# Substitutions in a helical minibinder against a FeoA-like domain

The starting design is an 82-residue minibinder with three helices. Its target is a ferrous iron transporter FeoA-like domain-containing protein from the PVC group of bacteria.

Starting design: SRRVERRLEEFYRIFDEIHDYFMASRRRYRENPGRENAERYRELRRLFFELADLLFEFEEEGDEEIYRRMLEIKRRFYEIRQ

Target: MKLKKFKRGSQGRVVSFVTEDRSYREKLLRMGLTLDAEFTVIRTSLFRGPVELEVKGSRLVLRSDEADGIEVEAL

Here is the predicted structure of the unmutated complex.
Amino acid sequence: MKLKKFKRGSQGRVVSFVTEDRSYREKLLRMGLTLDAEFTVIRTSLFRGPVELEVKGSRLVLRSDEADGIEVEAL
Amino acid sequence: SRRVERRLEEFYRIFDEIHDYFMASRRRYRENPGRENAERYRELRRLFFELADLLFEFEEEGDEEIYRRMLEIKRRFYEIRQ
Repeated sequence: MKLKKFKRGSQGRVVSFVTEDRSYREKLLRMGLTLDAEFTVIRTSLFRGPVELEVKGSRLVLRSDEADGIEVEAL
Repeated sequence: SRRVERRLEEFYRIFDEIHDYFMASRRRYRENPGRENAERYRELRRLFFELADLLFEFEEEGDEEIYRRMLEIKRRFYEIRQ
């Protein structure tokens, strides 16, 4: 499932990383977005803009391409 | 509108660049704590989160005041990047 399909306030969990780019994956992990990490969607964009999440009490803003690089499921 | 969409596309590119500089500045500060690296990290962090908020707000309203604040962030970022 794509992160951009979530509405504000929706909760989800990281299922997998759909990119094999090591640098990109390490970036997401350092931001706290690990496998099985639970998140809440705070803000979304209609265009190719960023997505704002809350993960482990911290705010995380992903670029559009970063959001496209993860597979998630709704909680 | 077409004007709002064009402005958003420009600033998504600027946001992506600020994001990269922010992450690099955090790494440099963690590797070599010091006043200059700390100040750079804090300023880029401020620009990153402020522009993020403005981008979400601008998409919703397209307000010219919000756009002026976005331009201010861009100007400050280019000063830091030099």

The structures and binding effects described here may be plausible, but all are computed and none is measured.

Along binder helix 1, E5, L8 and Y12 gather around target F47, with Y12 following the target loop as far as P50. Binder F15 lies against target P50 and V61, while binder D16, H19 and D20 meet target R63. Further along, binder M23 touches target K27, and binder R26 and R27 sit near another positive charge, target R30.

On helix 2, binder F48 and F49 cover target V61, and binder F56 rests on target R43, T44, P50, V51 and E52. Binder E59 lies along target S45, L46 and F47, hydrogen-bonding to the L46 backbone. Binder D53 and E60 form salt bridges with target R43 and R8, respectively.

Each trial makes substitutions in the best binder so far, called the template, and is compared with it.

## Trial 1: E57R

When introduced into this binder, E57R has little predicted effect on binding. Neither glutamate nor arginine at this helix 2 position keeps a contact with the target, which may be why the charge reversal is tolerated. The starting design remains the template.

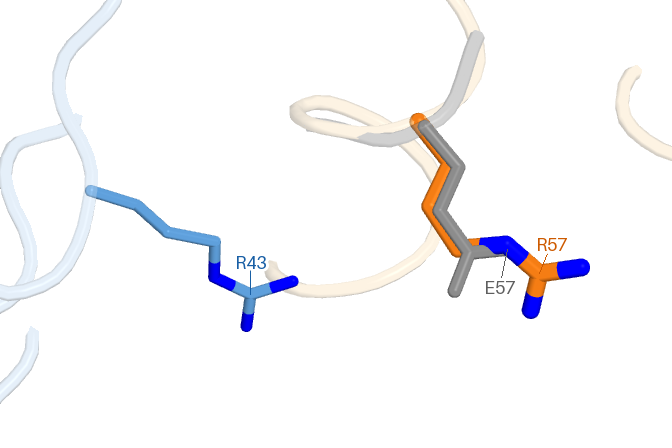
E57R with target R43, showing the old side chain in gray, the new one in orange and the target in blue. Each close-up shows one of several predicted models, with close polar atoms joined by dashes; the text counts only contacts that most of the models share.

## Trial 2: L8Q

What L8Q does to predicted binding is leave it about as it is. Leucine touches target F47, whereas the polar glutamine finds no lasting partner. The binder shifts: its E5 leaves target F47, and its Y12 trades target R48 and G49 for R63. Binder D16 gains a salt bridge to target K27, and binder E59 reaches target P50. These gains may offset the losses, and the template stays.

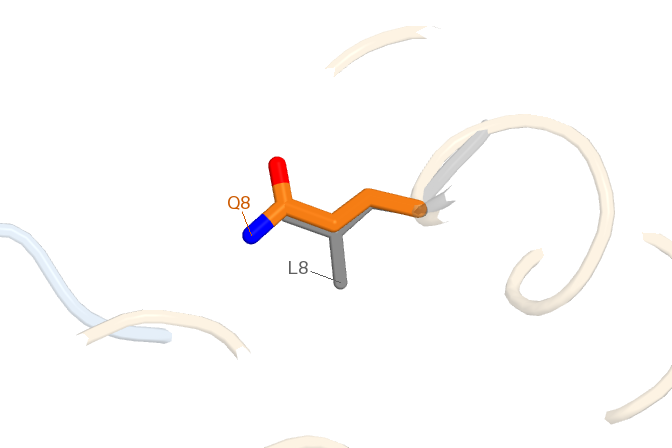
L8Q, with the old binder laid onto the new pose and no target residue near enough to draw.

## Trial 3: D16Y

With D16Y, modelled binding worsens. The aspartate on helix 1 lies against target R63, but the variant cannot be placed reliably, so the contacts of tyrosine are unknown. A small acid plausibly suits that arginine better than a bulky neutral ring does. D16 is kept.

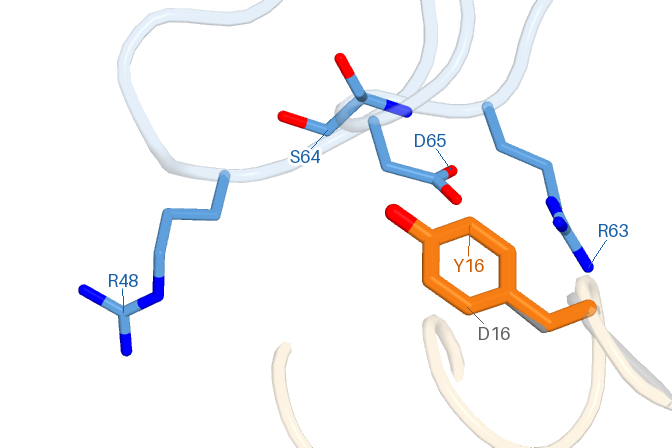
D16Y laid onto the earlier pose, with target R48, R63, S64 and D65.

## Trial 4: H19N

Introduce H19N and what you get is no real shift in computed binding. Asparagine keeps the contact that histidine makes with target R63 and adds a hydrogen bond to target E66. Polar groups give up water to pair with each other, so a new hydrogen bond need not bring a net gain. The template is unchanged.

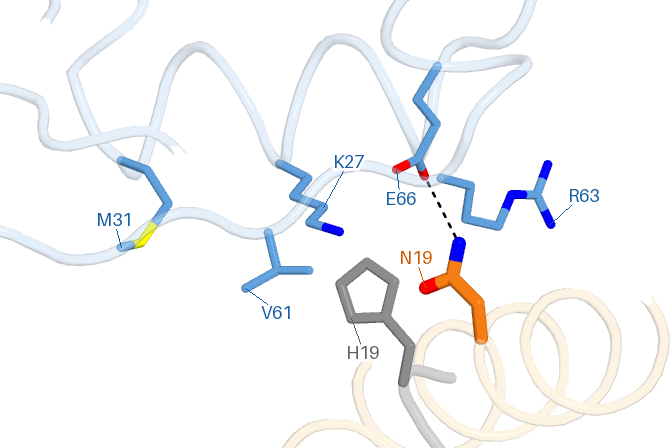
H19N with target K27, M31, V61, R63 and E66.

## Trial 5: F49I/D53Y/F56D

With F49I/D53Y/F56D, the binder is predicted to underperform the template. No dependable pose emerges. The substitutions remove a ring from target V61, the acid paired with target R43, and the ring spread over the target patch around P50. The new D56 might also repel target E52. The blame cannot be divided, and none is kept.

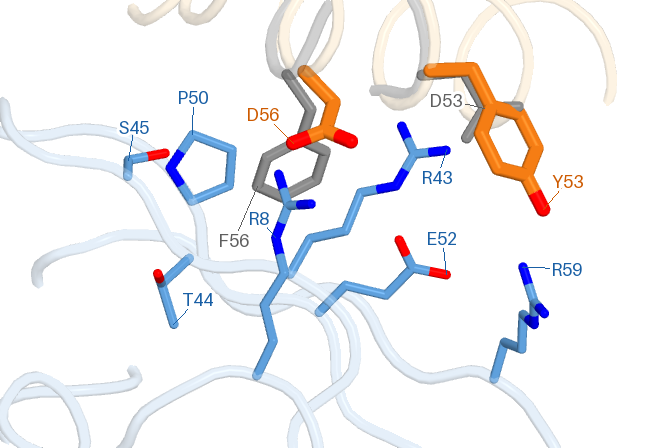
F56D and D53Y laid onto the earlier pose, with target residues including R43, P50, E52 and R59.

## Trial 6: F56G

The calculations indicate that F56G disfavors complex formation. Glycine has no side chain to cover target R43, T44 and P50 through E52, and the binder's placement becomes uncertain. Because this substitution stands alone, it shows that F56 matters in the model, although glycine may both remove packing and loosen helix 2. F56 stays.

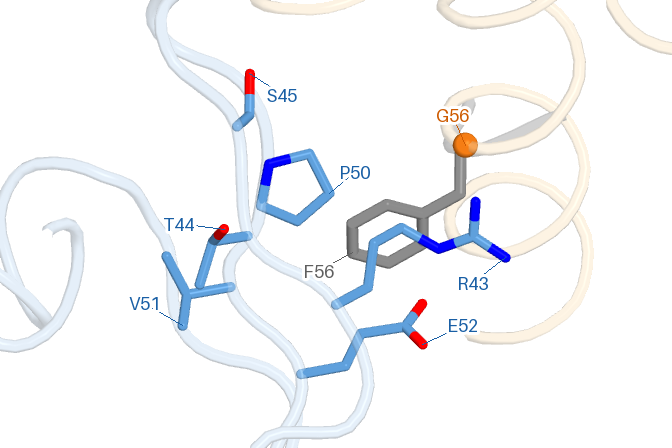
F56G with target R43, T44, S45, P50, V51 and E52.

## Trial 7: E57P

Placed in this binder, E57P has essentially no effect on predicted binding. Position 57 again holds no lasting contact. Nearby, binder L55 gains target P50, while binder E59 stops packing against target L46. Proline usually strains a helix, so this tolerance should not be generalized. The substitution is not adopted.

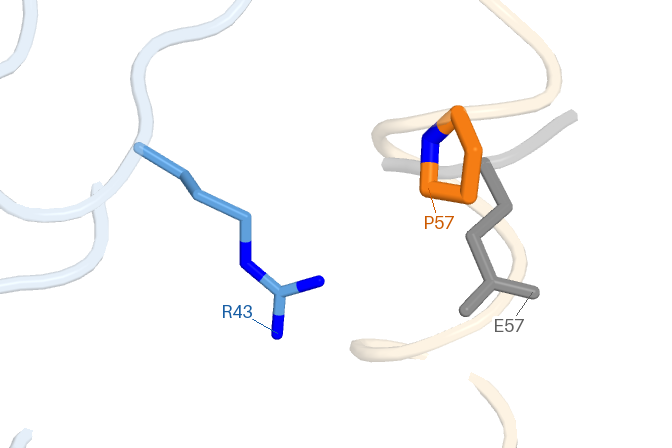
E57P with target R43.

## Trial 8: E9Q/M23W/R27L

What E9Q/M23W/R27L does to predicted binding is strengthen it greatly. Tryptophan keeps the contact with target K27 and extends to the hydrophobic target M31. Leucine only grazes target R30, but it removes a positive charge from beside that arginine. Binder H19 also gains a hydrogen bond to the backbone of target V61, while binder position 9 has no stable partner before or after.

Broader packing and less repulsion are reasonable explanations, but no single substitution can take the credit. All three enter the template.

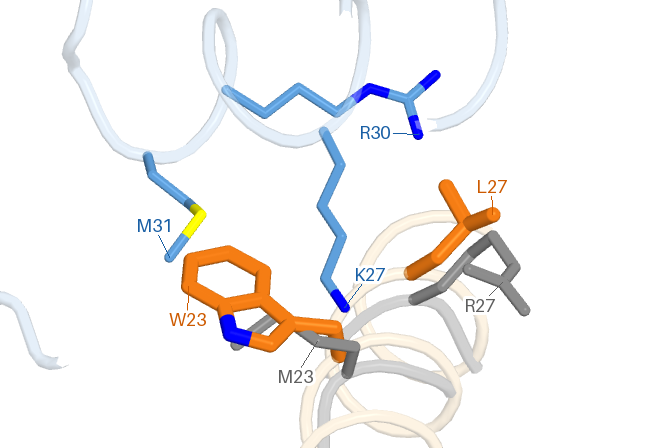
M23W and R27L with target K27, R30 and M31.

## Trial 9: I80V

With I80V, modelled binding improves. Neither isoleucine nor the smaller valine at this helix 3 position engages the target, so the contacts do not explain the gain. I80V is carried forward.

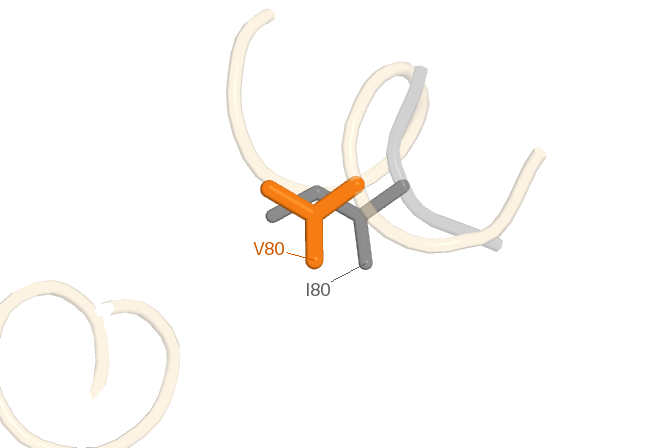
I80V, with no target residue near enough to draw.

## Trial 10: Y21A

Introduce Y21A and computed binding hardly moves. This helix 1 position has no persistent target contact with either side chain, which may make the ring dispensable. Binder D16 swaps a backbone hydrogen bond with target R63 for a salt bridge. The template retains Y21.

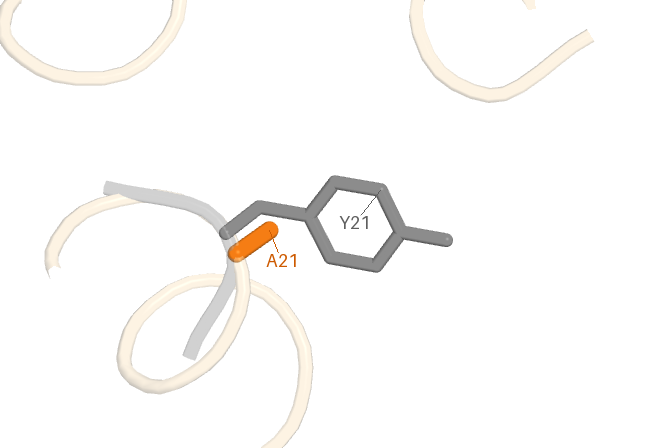
Y21A, with no target residue within drawing range.

## Trial 11: D53A/E59D/E60L

Carrying D53A/E59D/E60L, the binder falls far below the template in predicted binding. Alanine gives up salt bridges to target R43 and R59, and leucine gives up the one to target R8. The shorter D59 still bonds to the backbone of target L46 but misses target F47. Elsewhere, binder H19, D20 and F49 lose contacts, while binder Y12 and F56 gain some.

Stripping acids from beside an arginine-rich surface is a likely cost, even though it eases repulsion from target E52. The individual effects are unresolved, and the set is dropped.

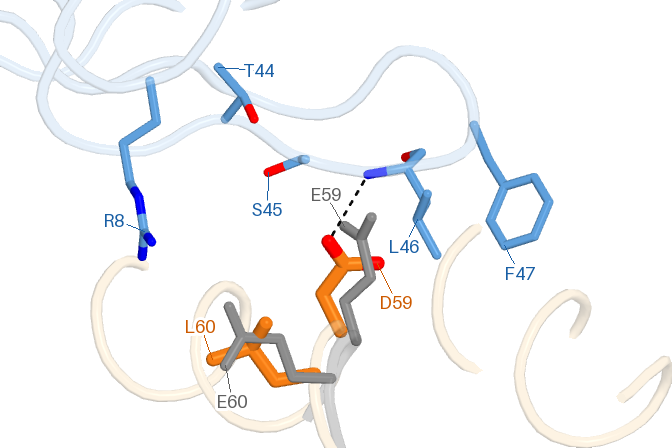
E59D and E60L with target R8, T44, S45, L46 and F47.

## Trial 12: F56Y

The calculations indicate that F56Y strongly disfavors complex formation. Tyrosine stays against target R43 and T44 and hydrogen-bonds to the backbone of target P50 and E52, but loses the packing along target P50 through E52. Binder E60 also loses its salt bridge to target R8. The site seems to accommodate a plain ring better than one bearing a hydroxyl, even when that hydroxyl finds partners. F56 is kept.

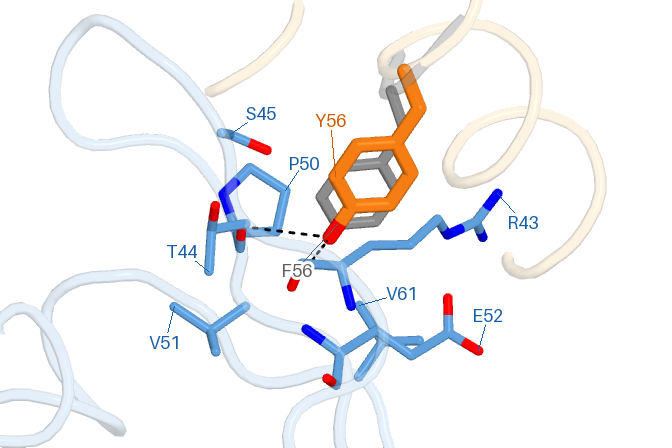
F56Y with target residues including R43, T44, P50, V51 and E52.

## Trial 13: E5K

When introduced into the template, E5K is predicted to impair binding. Both side chains touch target F47, and the changes elsewhere look harmless, including a new hydrogen bond from binder Y12 to the backbone of target L46. The contacts offer no clear cause, though a positive charge may be unwelcome near this basic target surface. E5 stays.

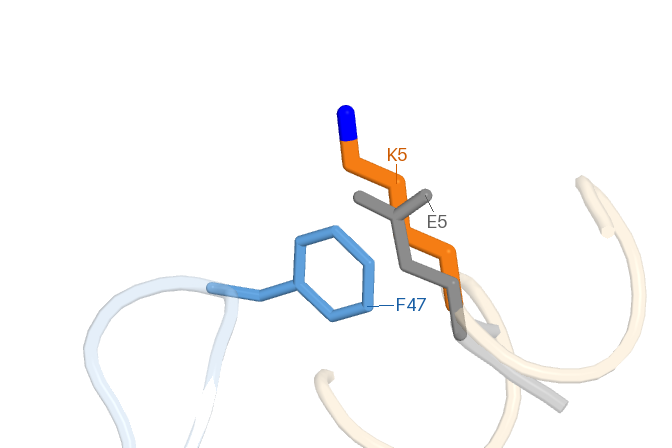
E5K with target F47.

## Trial 14: H19S

What H19S does to modelled binding is strengthen it. In this template, histidine touches target M31 and R63 and hydrogen-bonds to target K27, E66 and the V61 backbone. Serine keeps only target R63, which binder F15 now reaches too.

More contacts are therefore not always better. A small residue may relieve crowding one helical turn from binder W23. The neutral H19N result predates that tryptophan, so it is not a direct comparison. H19S joins the template.

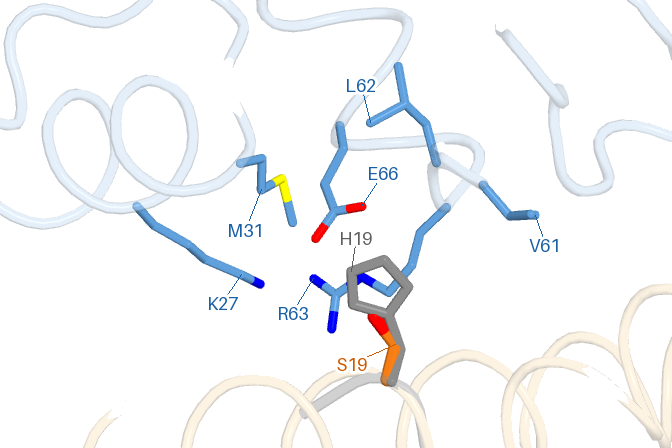
H19S with target K27, M31, V61, L62, R63 and E66.

## Trial 15: S19Q/W23I/F56E

With S19Q/W23I/F56E, predicted binding worsens sharply. The model finds no trustworthy placement. Glutamine adds bulk beside target R63, isoleucine replaces the broad ring now lying on target M31 and L60, and glutamate puts a charge where phenylalanine meets target E52. The result fits the other losses at binder position 56, but all three substitutions could contribute. None is retained.

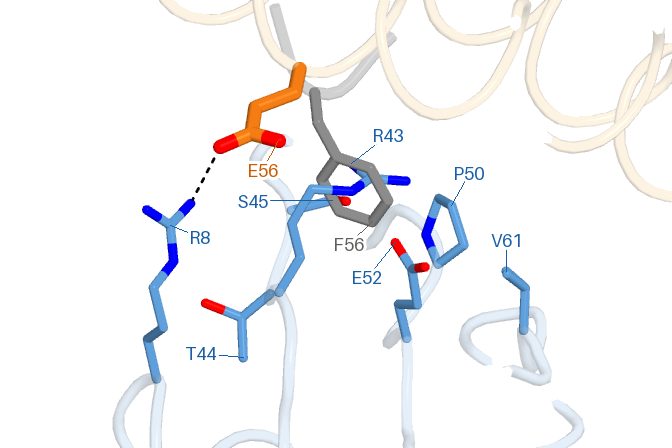
F56E with target residues including R43, T44, P50 and E52.

## Trial 16: F15M/F48L/E59P

Introduce F15M/F48L/E59P and what you get is a steep decline in computed binding. In the template, F15 touches target P50, V61 and R63, F48 touches target V61, and E59 holds the target loop at S45 and L46. None of the replacements maintains a target contact, and the binder shifts, losing further contacts from its Y12 and S19. Lost aromatic packing and the lost hydrogen bond to target L46 may both matter. The template stands.

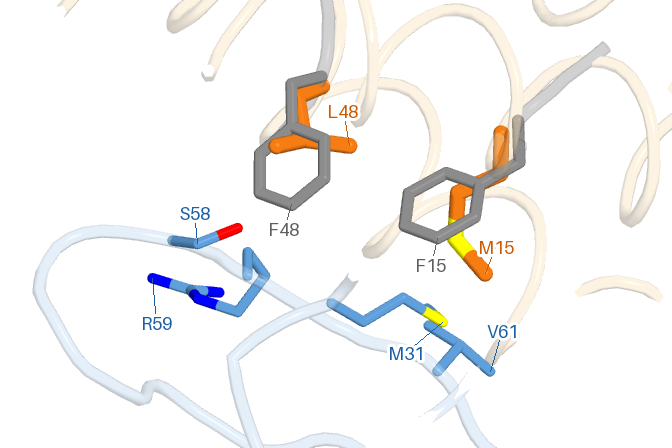
F15M and F48L, with the old binder laid onto the new pose, beside target M31, S58, R59 and V61.

## Trial 17: E5R/W23R/Q82N

With E5R/W23R/Q82N, the binder is expected to underperform the template. Binder R23 keeps target M31, bonds to the target V61 backbone and pairs with target E66, but it loses target L60 and approaches the positive target R63. Binder D20 loses its salt bridge to target K27. Binder R5 still touches target F47, and the binder's last residue stays unengaged. Added positive charge is a possible cause, as with E5K, but is not isolated here. The set is discarded.

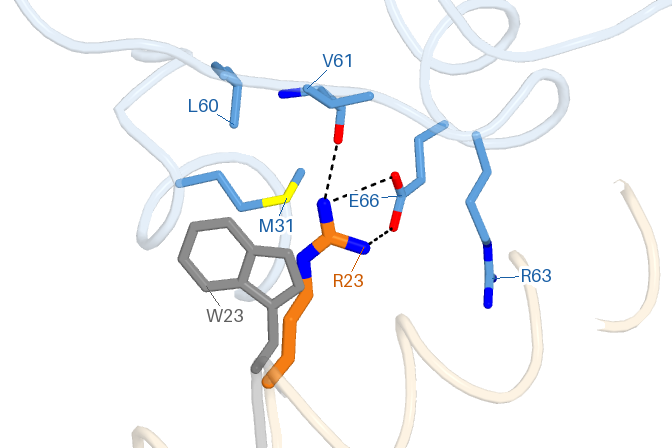
W23R with target M31, L60, V61, R63 and E66.

## Trial 18: D16E/D53S/F56Y

The calculations indicate that D16E/D53S/F56Y heavily disfavors complex formation. Binder E16 reproduces the contacts of aspartate with target R63, whereas S53 merely brushes target R43 and R59, without salt bridges. Binder Y56 again bonds to the target backbone and loses target V51, though it keeps its other packing this time. F56Y alone is already very costly, so any added cost from the others is unclear. None is carried forward.

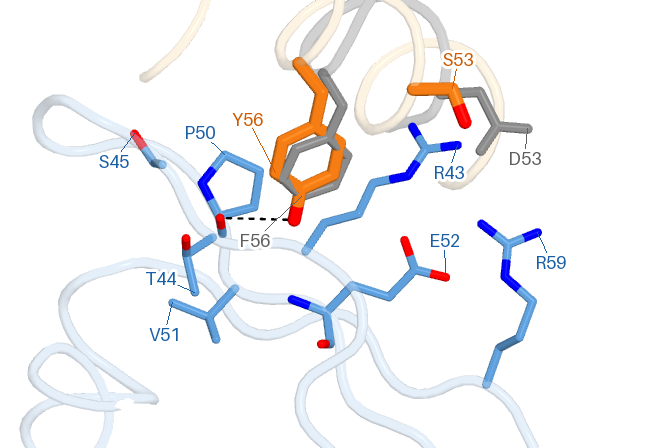
F56Y and D53S with target residues including R43, P50, V51, E52 and R59.

## The resulting design

The best design overall carries E9Q/H19S/M23W/R27L/I80V. It is predicted to bind far better than the starting design, and its interface is modelled with confidence.

Final sequence: SRRVERRLQEFYRIFDEISDYFWASRLRYRENPGRENAERYRELRRLFFELADLLFEFEEEGDEEIYRRMLEIKRRFYEVRQ

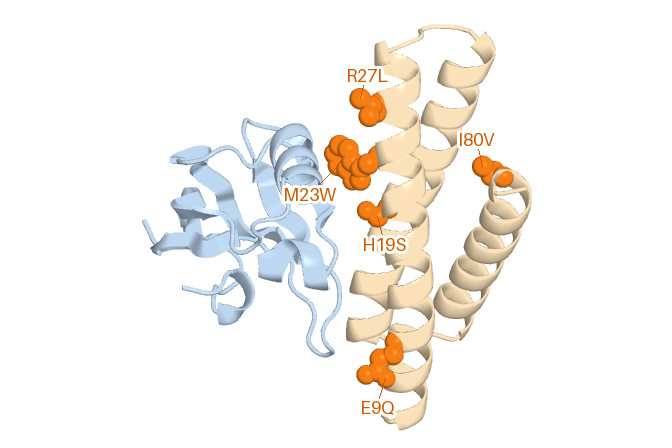
The final complex, with the target in pale blue, the binder in pale orange and the side chains that differ from the start as orange spheres.

## What this target wants from a binder

On helix 2, the predictions favor phenylalanine at position 56, lying across target R43, T44 and P50 through E52. They also favor keeping binder D53 beside target R43 and R59, binder E59 at the backbone of target L46, and the rings of binder F15, F48 and F49 around target V61. Support for these acids and supporting rings comes only from combined substitutions.

On helix 1, the favored arrangement places D16, a small S19 and D20 around target R63. Binder W23 lies on target M31 and L60, and an uncharged L27 sits by target R30, both having arrived with E9Q. Binder Y12 covers the target loop from F47 to P50, although it, like D20, is never varied. Away from the interface, valine is favored at binder position 80 for no evident reason.

The predictions argue against replacing binder F56, even with tyrosine, against a bulky ring at binder position 16, and against positive charge at binder position 5 and perhaps 23. Overall, they favor well-fitted hydrophobic packing flanked by acids that meet the target's arginines, and they do not reliably reward extra hydrogen bonds.